Side-chain replacements in an antibody Fv modelled against a bacterial acyl carrier protein

Target, acyl carrier protein: MQEKLLDIINSIKRNKFEDQFLELKPEQQLREDLNFDSFDLAELTVKIEEEFGVDIFEDGLVNSVHEIYAKL

Starting Fv, heavy and light variable domains: VH: EVQLVQSGAEVKKPGESLKISCKGSGYDFTRGAIGWVRQMPGKGLEWMGIIFPRLSASRYSPSFQGQVTISADKSISTAYLQWSSLKASDTAMYYCARLTSKNDVFSLDIWGQGTMVTVSS VL: DIQMTQSPSTLSASVGDRVTITCRASQSISNYLAWYQQRPGKAPKLLIYKASSLQSGVPSRFSGSGSGTEFTLTISSLQPDDFATYYCQHFLLSGHGWTFGQGTKVEIK

The predicted pose of the binder on its target:
């Protein structure tokens, strides 16, 4: 679960030519710490749904890594 | 100038297939997404679904899941809406619109002119 | 899914009137809401994004307010070109459930 989420996030970072992470910390903010804009977040939700079958934004805002885990 | 230009009006019979197009110009087609909106005669706007061309990924409203296919060809900056078998109830105006983000909030900031689809015996 | 309910469905007004249209969401959508205008026979046009931000080229007589579940579009002094149907739409980050309100038709009195 954590390894698969890390792979998804790093694939988005690679496509943006940004530094990748060795690990994710629960408090990291998707916009401010991961540097994701709304289209990056759309890509994230597409890839999470493909991997885990869950739409993490369906019922509200998600702003941090631990909030993603709470939806999985 | 940013534009979405849709294919022309269609008159079809029930059971026929149809693919209508929406061509974007004046912006990087891969940095936006294209949504499709139905408006039945005299009715309001209905969200059908969206395609993210860079991802080759489509998302559908529950009401339209399995009813239409949304696709794109990035090489010609074109999104498509497709039916395998039209019904009379598909008679409507169909709009495409560009999804963009200003300050991390999505909006449909550029709209196509619409494609009228008429399905009658 | 999040339901968007507009009120009123129709209103009659005269040029110069102040017009207020409301949109209610079935659950909080923060400020992830846009307003659109559709004149008869025309494609819709974005007026307001992020609940209260005016789109470029839209006259300043249009304003938006609200957050959470309750949102308002105001036209401070109605003009002839403003007789149209207005729609709200939420934009939570999900491609499945983005819905329009049912629309508010503004007619000449």

The site was mostly helical. A stretch of the target from Ser38 to Glu50 presented nonpolar Phe39, Leu41, Ala42 and Val46 among charged Glu43, Lys47 and Glu49, with loop residues Asp37, Asp55, Phe57 and Leu61 nearby. The starting Fv met it chiefly through CDR-H2, CDR-H3 and CDR-L3. Numbering is sequential along each chain, not by an antibody scheme.

All structures and outcomes here came from prediction, with a computed score standing in for an assay. Each variant was built from and compared with the parent sequence, meaning the best design up to that point.

Heavy-chain p.Leu55Arg altered a CDR-H2 leucine that lay against target Glu43 and Val46. The predicted effect was negative, and the starting design remained the parent sequence. The variant could not be placed reliably on the target, so its contacts were unknown. A long, charged side chain may have suited this spot less than a compact nonpolar one.

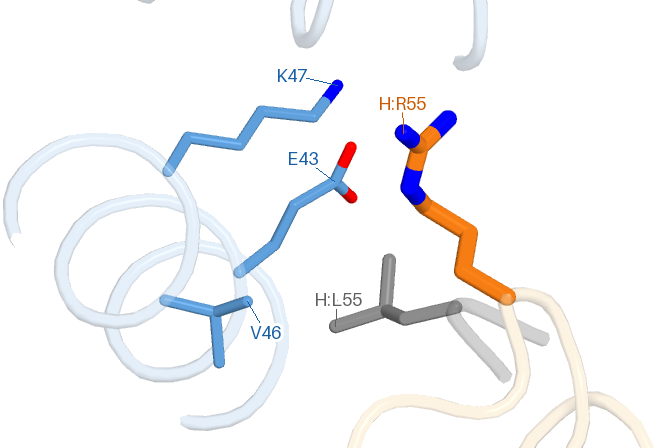
Heavy-chain p.Leu55Arg overlaid on the parent pose, with the old side chain gray, the new one orange, and target Glu43, Val46 and Lys47 blue. The close-ups each come from a single predicted structure, whose polar contacts are dashed; the text goes by what most predictions agree on, which may be fewer bonds.

Next door, heavy-chain p.Arg54Ser removed an arginine that formed a salt bridge with target Glu43. This variant was superior by the score and became the parent sequence. Ser54 made no lasting contact, but heavy-chain Asp104 gained one with target Asp37, and light-chain Leu92 and Ser94 reached target Leu61 and Phe57, respectively. Exposed salt bridges often contribute little, and losing the bulky arginine may have let the other loops settle closer.

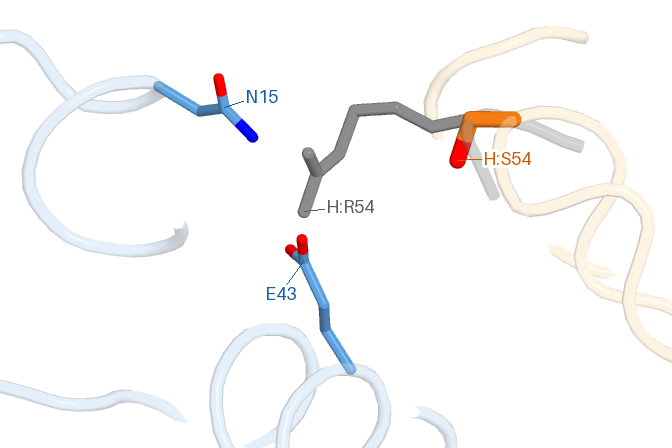
Heavy-chain p.Arg54Ser with target Asn15 and Glu43.

In CDR-H3, heavy-chain p.Leu99Met changed a residue resting on target Phe39. The variant proved inferior by the score and was dropped. No dependable binding geometry emerged. Methionine is also nonpolar, but being unbranched and more flexible, it perhaps supported the aromatic ring less well.

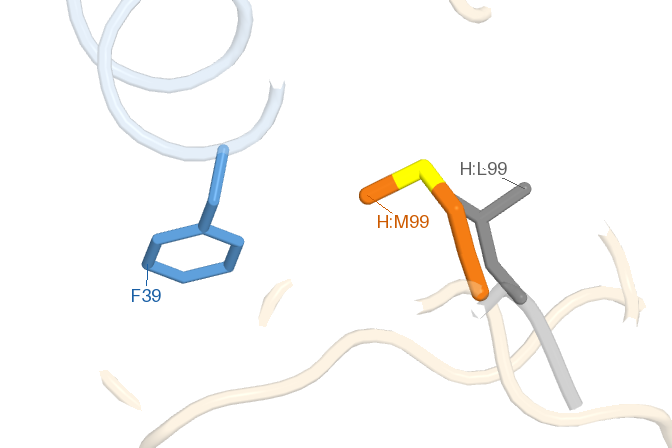
Heavy-chain p.Leu99Met with target Phe39.

Light-chain p.Hi​s96Leu replaced a CDR-L3 histidine that hydrogen-bonded to target Glu49 and touched Asp55. The predicted effect was positive, and the replacement was carried forward. Leu96 only grazed target Thr45 and Val46, but the Fv shifted. Heavy-chain Ala33, Phe52 and Leu55 gained contacts with target Phe39, Glu43 and Lys47, respectively, while heavy-chain Arg59, Ser101 and Asp104 lost theirs with Thr45, Phe39 and Asp37. The benefit probably came from this reseating more than from the leucine's own contacts.

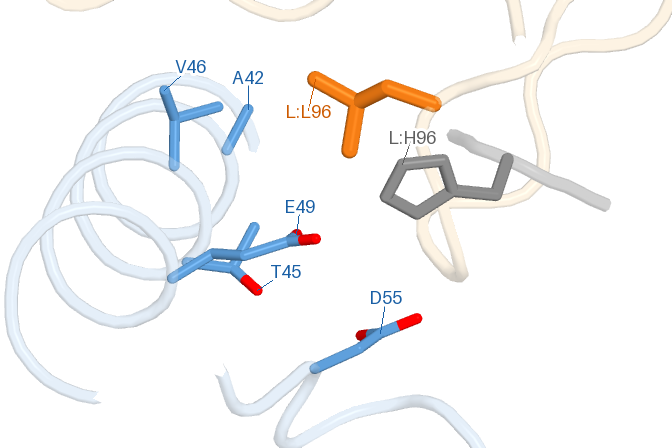
Light-chain p.His96Leu with target Thr45, Val46, Glu49 and Asp55.

Heavy-chain p.Leu55His was tried in the shifted pose, where the leucine touched target Ser11, Glu43 and Lys47 and had a backbone hydrogen bond with Glu43. The score marked it inferior, and leucine stayed. His55 hydrogen-bonded to Glu43 and still met Lys47, but no longer Ser11. A flat, polar ring seemed a poorer match for the carbon-rich stems of these side chains.

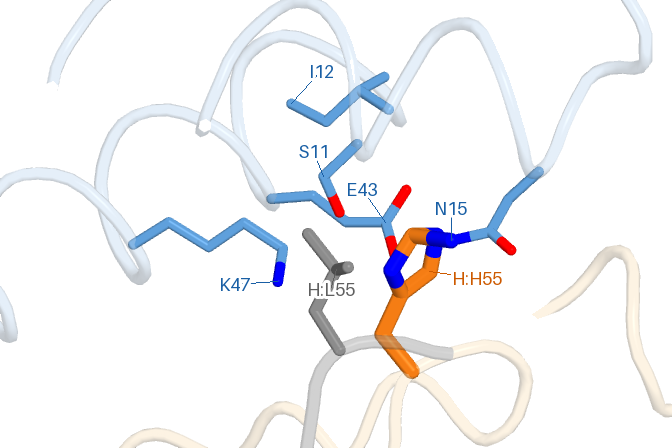
Heavy-chain p.Leu55His with target Ser11, Glu43 and Lys47.

Heavy-chain p.Asn103Gly trimmed a CDR-H3 residue that had no persistent contact with the target. The predicted effect was neutral, leaving the parent sequence as it was. Gly103 made no such contact either, suggesting that the interface asked little of this side chain.

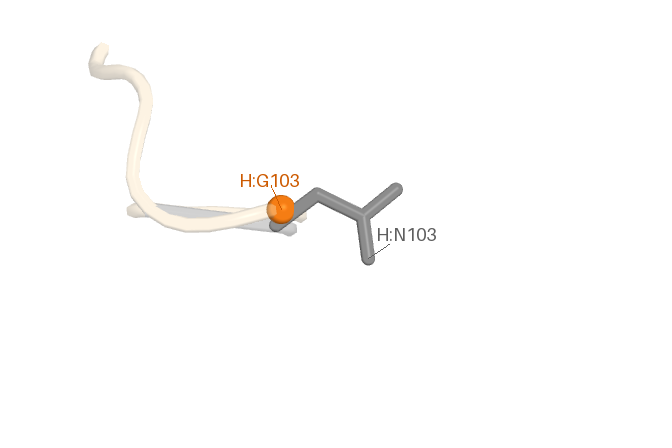
Heavy-chain p.Asn103Gly, with no target residue near enough to be drawn.

Heavy-chain p.Gly32Glu + light-chain p.Leu93Gly combined a CDR-H1 position that just brushed target Phe39 with a CDR-L3 leucine lying against Ala42 and Phe57. The predicted effect was strongly negative, and neither replacement was kept. The complex could not be modelled with confidence. Either a new charge near Phe39 or the missing leucine could have been responsible, and this variant could not separate them.

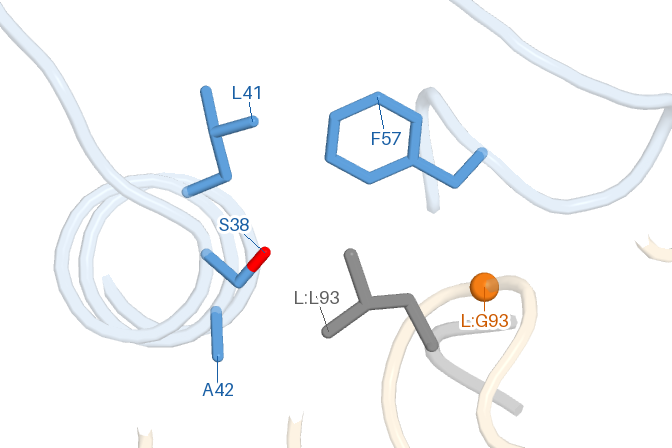
Light-chain p.Leu93Gly with target Ser38, Leu41, Ala42 and Phe57.

Heavy-chain p.Leu55Glu put an acid in place of the leucine contacting target Ser11, Glu43 and Lys47. It was inferior by the score and was set aside. Glu55 formed a salt bridge with target Lys47 and a hydrogen bond with Asn15, while light-chain Ser94 gained a hydrogen bond to the Glu58 backbone and light-chain Leu96 met Thr45. These additions apparently did not repay the lost leucine packing, and the nearby negative charge of Glu43 may have added a cost.

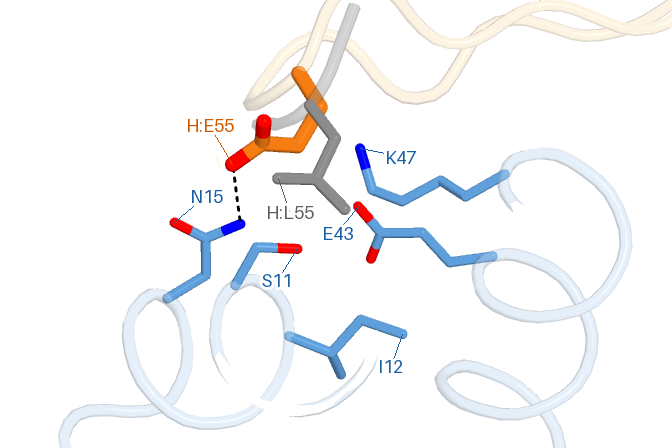
Heavy-chain p.Leu55Glu with target Asn15, Glu43 and Lys47.

Light-chain p.Leu93Gly, on its own, removed the side chain that touched target Ala42 and Phe57. The variant was far inferior by the score and was discarded. Again the placement was uncertain. This replacement was thus enough to produce a large loss without heavy-chain Glu32, probably by uncovering a nonpolar patch and loosening CDR-L3.

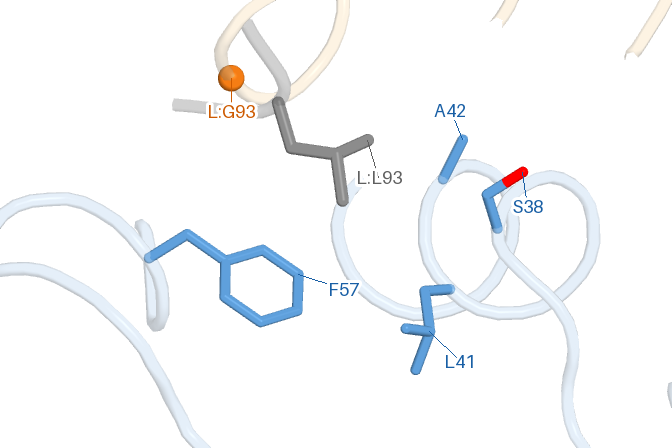
Light-chain p.Leu93Gly overlaid on the parent pose, with target Leu41, Ala42 and Phe57.

Heavy-chain p.Phe52Arg exchanged a CDR-H2 ring that spanned target Phe39, Ala42, Glu43 and Val46. A large negative effect was predicted, so phenylalanine was retained. Arg52 held on to Phe39 alone, lying against it and hydrogen-bonding to its backbone. Despite new contacts elsewhere, heavy-chain Leu55 lost target Lys47, Arg59 lost its packing with Glu49, and Asp104 lost a hydrogen bond to the Ser38 backbone. A flexible, charged chain seemed unable to cover the helix face as the ring had.

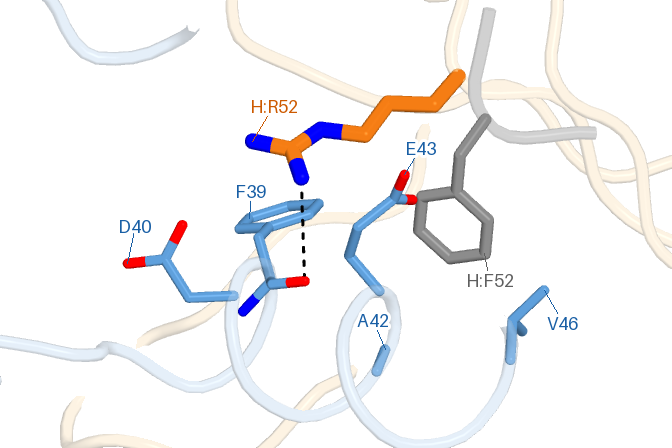
Heavy-chain p.Phe52Arg with target Phe39, Ala42, Glu43 and Val46.

Heavy-chain p.Leu55Ile + light-chain p.Leu93Val changed two leucines, the first touching target Ser11, Glu43 and Lys47, the second Ala42 and Phe57. The pair was inferior by the score and was not adopted. Val93 kept both partners, whereas Ile55 lost Ser11 and the backbone hydrogen bond with Glu43. Heavy-chain Ser54 and light-chain Leu96 picked up contacts with target Asn15 and Val46, respectively. Branching nearer the backbone may have spoiled the fit, though neither replacement could be singled out.

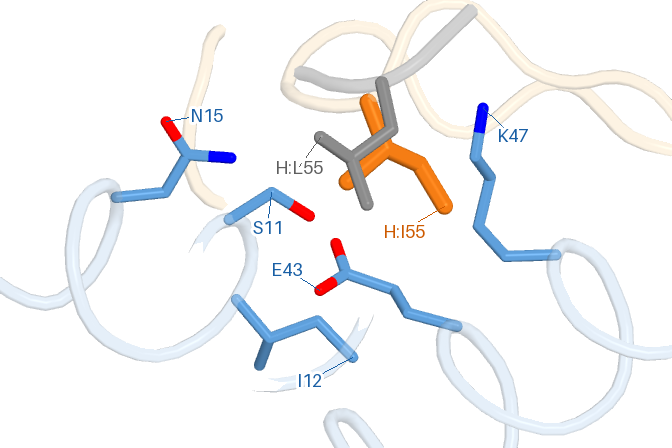
Heavy-chain p.Leu55Ile with target Ser11, Glu43 and Lys47.

Heavy-chain p.Phe106Leu shrank a CDR-H3 residue that sat against target Ser38, Phe39 and Ala42. The predicted effect was strongly positive, giving a new parent sequence. Leu106 kept Ser38 and Phe39 but released Ala42. Light-chain Leu93 traded target Phe57 for Ser38 and Leu61, heavy-chain Leu55 gained a backbone hydrogen bond with Lys47, and light-chain Gly95 lost one with Asp55. The ring may have been too bulky here, with leucine keeping the nonpolar contact while making room for neighboring loops.

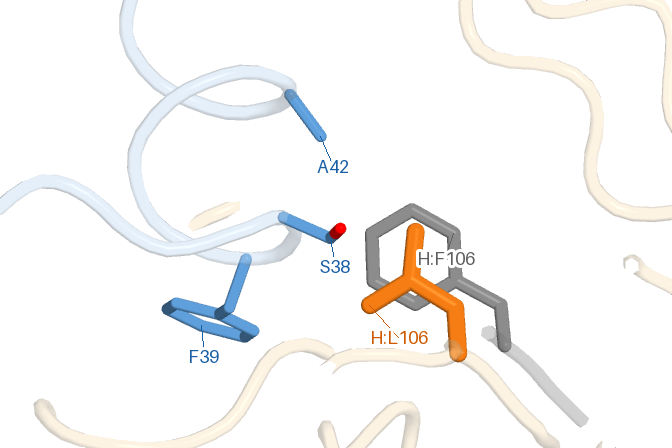
Heavy-chain p.Phe106Leu with target Ser38, Phe39 and Ala42.

Heavy-chain p.Ser107Val altered the following residue, which made no sustained contact with the target. The score was essentially unchanged, and serine was kept. Val107 also stayed off the target. Contacts between heavy-chain Leu99 and target Phe39, and between light-chain Leu93 and target Ser38, disappeared without an evident cost.

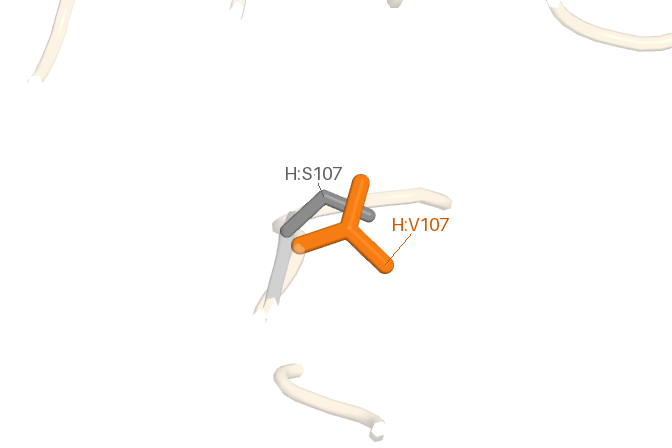
Heavy-chain p.Ser107Val, with no target residue within drawing range.

Heavy-chain p.Phe52Ser + light-chain p.Leu93Ala shortened the ring over target Phe39, Ala42, Glu43 and Val46 and the leucine now touching Ser38, Leu41, Ala42 and Leu61. By the score this variant was far inferior, and the parent sequence stood. No trustworthy arrangement of the complex was found. Stripping so much nonpolar surface from around Ala42 was a likely cause, although the share of each replacement was unknown.

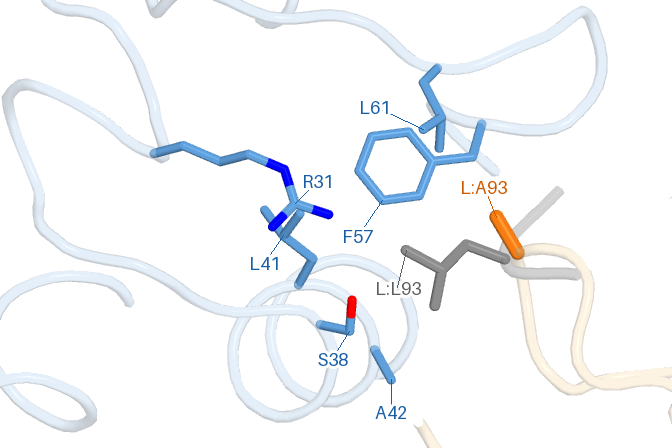
Light-chain p.Leu93Ala overlaid on the parent pose, with target Ser38, Leu41, Ala42 and Leu61.

Heavy-chain p.Gly32Tyr + light-chain p.Gly95Gln added side chains at two glycines, the first marginally touching target Phe39, the second Asp55 and Phe57. The predicted effect was positive, and both entered the parent sequence. Tyr32 only skimmed Phe39, and Gln95 only skimmed Glu58. Heavy-chain Arg31 gained contact with target Asn15, and light-chain Leu96 lost Thr45. These contacts did not explain the gain well. Replacing glycine can stiffen a loop, but neither change was tested alone.

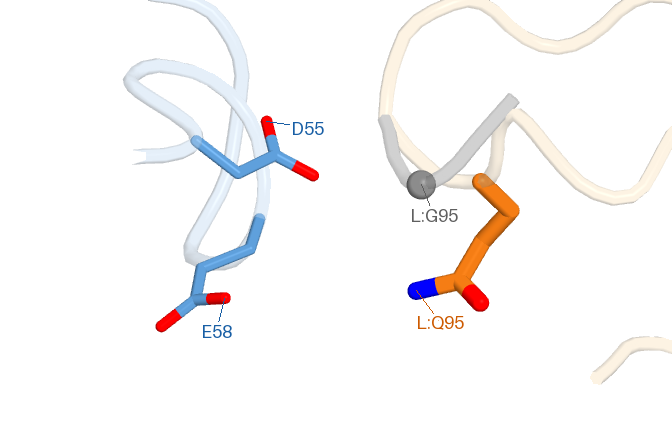
Light-chain p.Gly95Gln with target Asp55 and Glu58.

Heavy-chain p.Phe52Trp enlarged the ring lying across target Phe39, Ala42, Glu43 and Val46. The outcome was a strongly negative predicted effect, and the variant was dropped. Trp52 touched the same residues, and some contacts appeared elsewhere, but heavy-chain Leu55 lost target Ile12 and its backbone hydrogen bond with Lys47, while heavy-chain Arg59 lost its packing with Glu49. The larger ring probably displaced the rest of CDR-H2. Taken with the arginine and serine variants, this suggested that size mattered as well as nonpolar character.

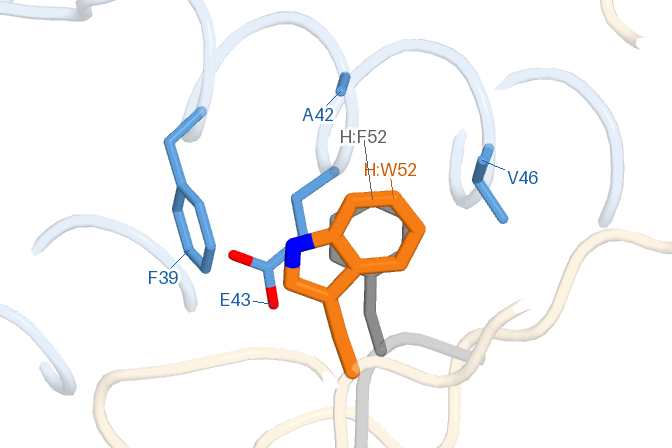
Heavy-chain p.Phe52Trp with target Phe39, Ala42, Glu43 and Val46.

Heavy-chain p.Ser56Asp + p.Ser58Thr changed two CDR-H2 serines, the first at the fringe of target Glu50 and the second joined to it by a backbone hydrogen bond. The variant was about level with the parent sequence by the score and was not carried forward. Asp56 only brushed target Lys47 and Glu50, and Thr58 preserved the hydrogen bond, as might be expected of one made through the backbone. Small contact gains elsewhere brought no clear benefit.

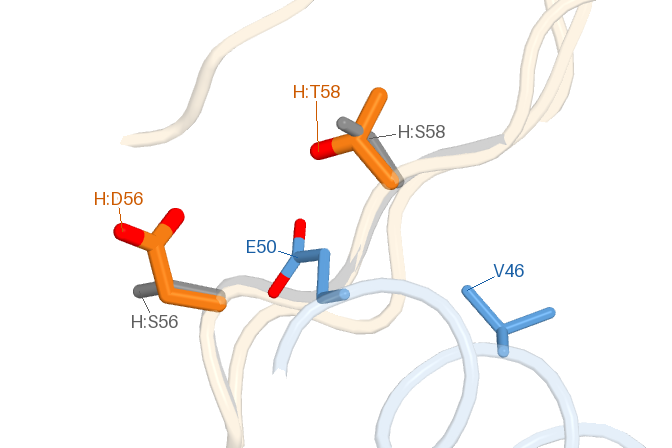
Heavy-chain p.Ser56Asp + p.Ser58Thr with target Val46 and Glu50.

Heavy-chain p.Ser101Lys + p.Asp104Gly acted on CDR-H3. Ser101 lightly touched target Asp37, Ser38 and Phe39. Asp104, though close to the like charge of Asp37, formed a salt bridge with target Arg31 and hydrogen bonds with Ser38. The pair was far inferior by the score and was rejected. Its position on the target could not be established. Loss of the aspartate's polar network was a plausible cause, but crowding by the lysine could not be excluded.

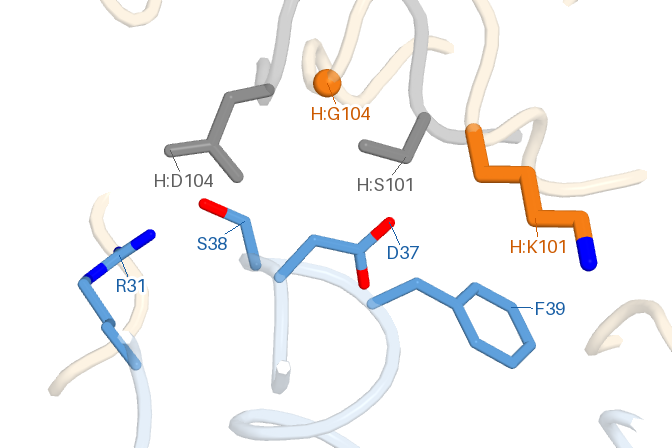
Heavy-chain p.Ser101Lys + p.Asp104Gly overlaid on the parent pose, with target Arg31, Asp37, Ser38 and Phe39.

The best design overall carried heavy-chain p.Gly32Tyr + p.Arg54Ser + p.Phe106Leu and light-chain p.Gly95Gln + p.His96Leu. It was far superior to the start by the score, and its interface was predicted with confidence.

Final Fv: VH: EVQLVQSGAEVKKPGESLKISCKGSGYDFTRYAIGWVRQMPGKGLEWMGIIFPSLSASRYSPSFQGQVTISADKSISTAYLQWSSLKASDTAMYYCARLTSKNDVLSLDIWGQGTMVTVSS VL: DIQMTQSPSTLSASVGDRVTITCRASQSISNYLAWYQQRPGKAPKLLIYKASSLQSGVPSRFSGSGSGTEFTLTISSLQPDDFATYYCQHFLLSQLGWTFGQGTKVEIK

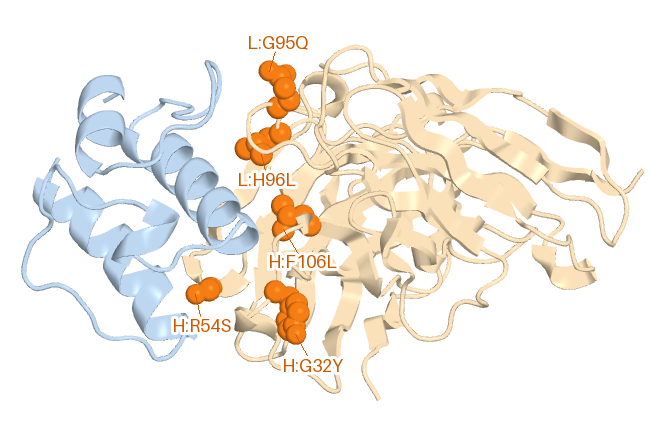
The whole final complex, with the target pale blue, the Fv pale orange, and side chains that differ from the start as orange spheres.

For this target, the predictions favored closely sized nonpolar side chains over the helix face bearing Phe39, Ala42 and Val46. Heavy-chain position 52 did best with phenylalanine. Leucine was preferred at heavy-chain 99 and 106 beside target Phe39, at heavy-chain 55 against Ile12, Glu43 and Lys47, and at light-chain 93 against Ser38, Leu41, Ala42 and Leu61.

Polar contacts bordered this core. Heavy-chain Asp104 paired with target Arg31 and Ser38, heavy-chain Arg59 with Glu49 and Asp55, heavy-chain Ser58 with Glu50, and heavy-chain Thr30 with Asn15, although none was varied alone. Heavy-chain 56, 58, 103 and 107 tolerated the replacements tried.

The predictions argued against charged or polar residues at heavy-chain 52 and 55, oversized rings at heavy-chain 52 and 106, and removal of the light-chain Leu93 side chain. They also favored giving up the polar contacts of heavy-chain Arg54 and light-chain His96, so a salt bridge or hydrogen bond seemed worth keeping only where it let the nonpolar core seat well.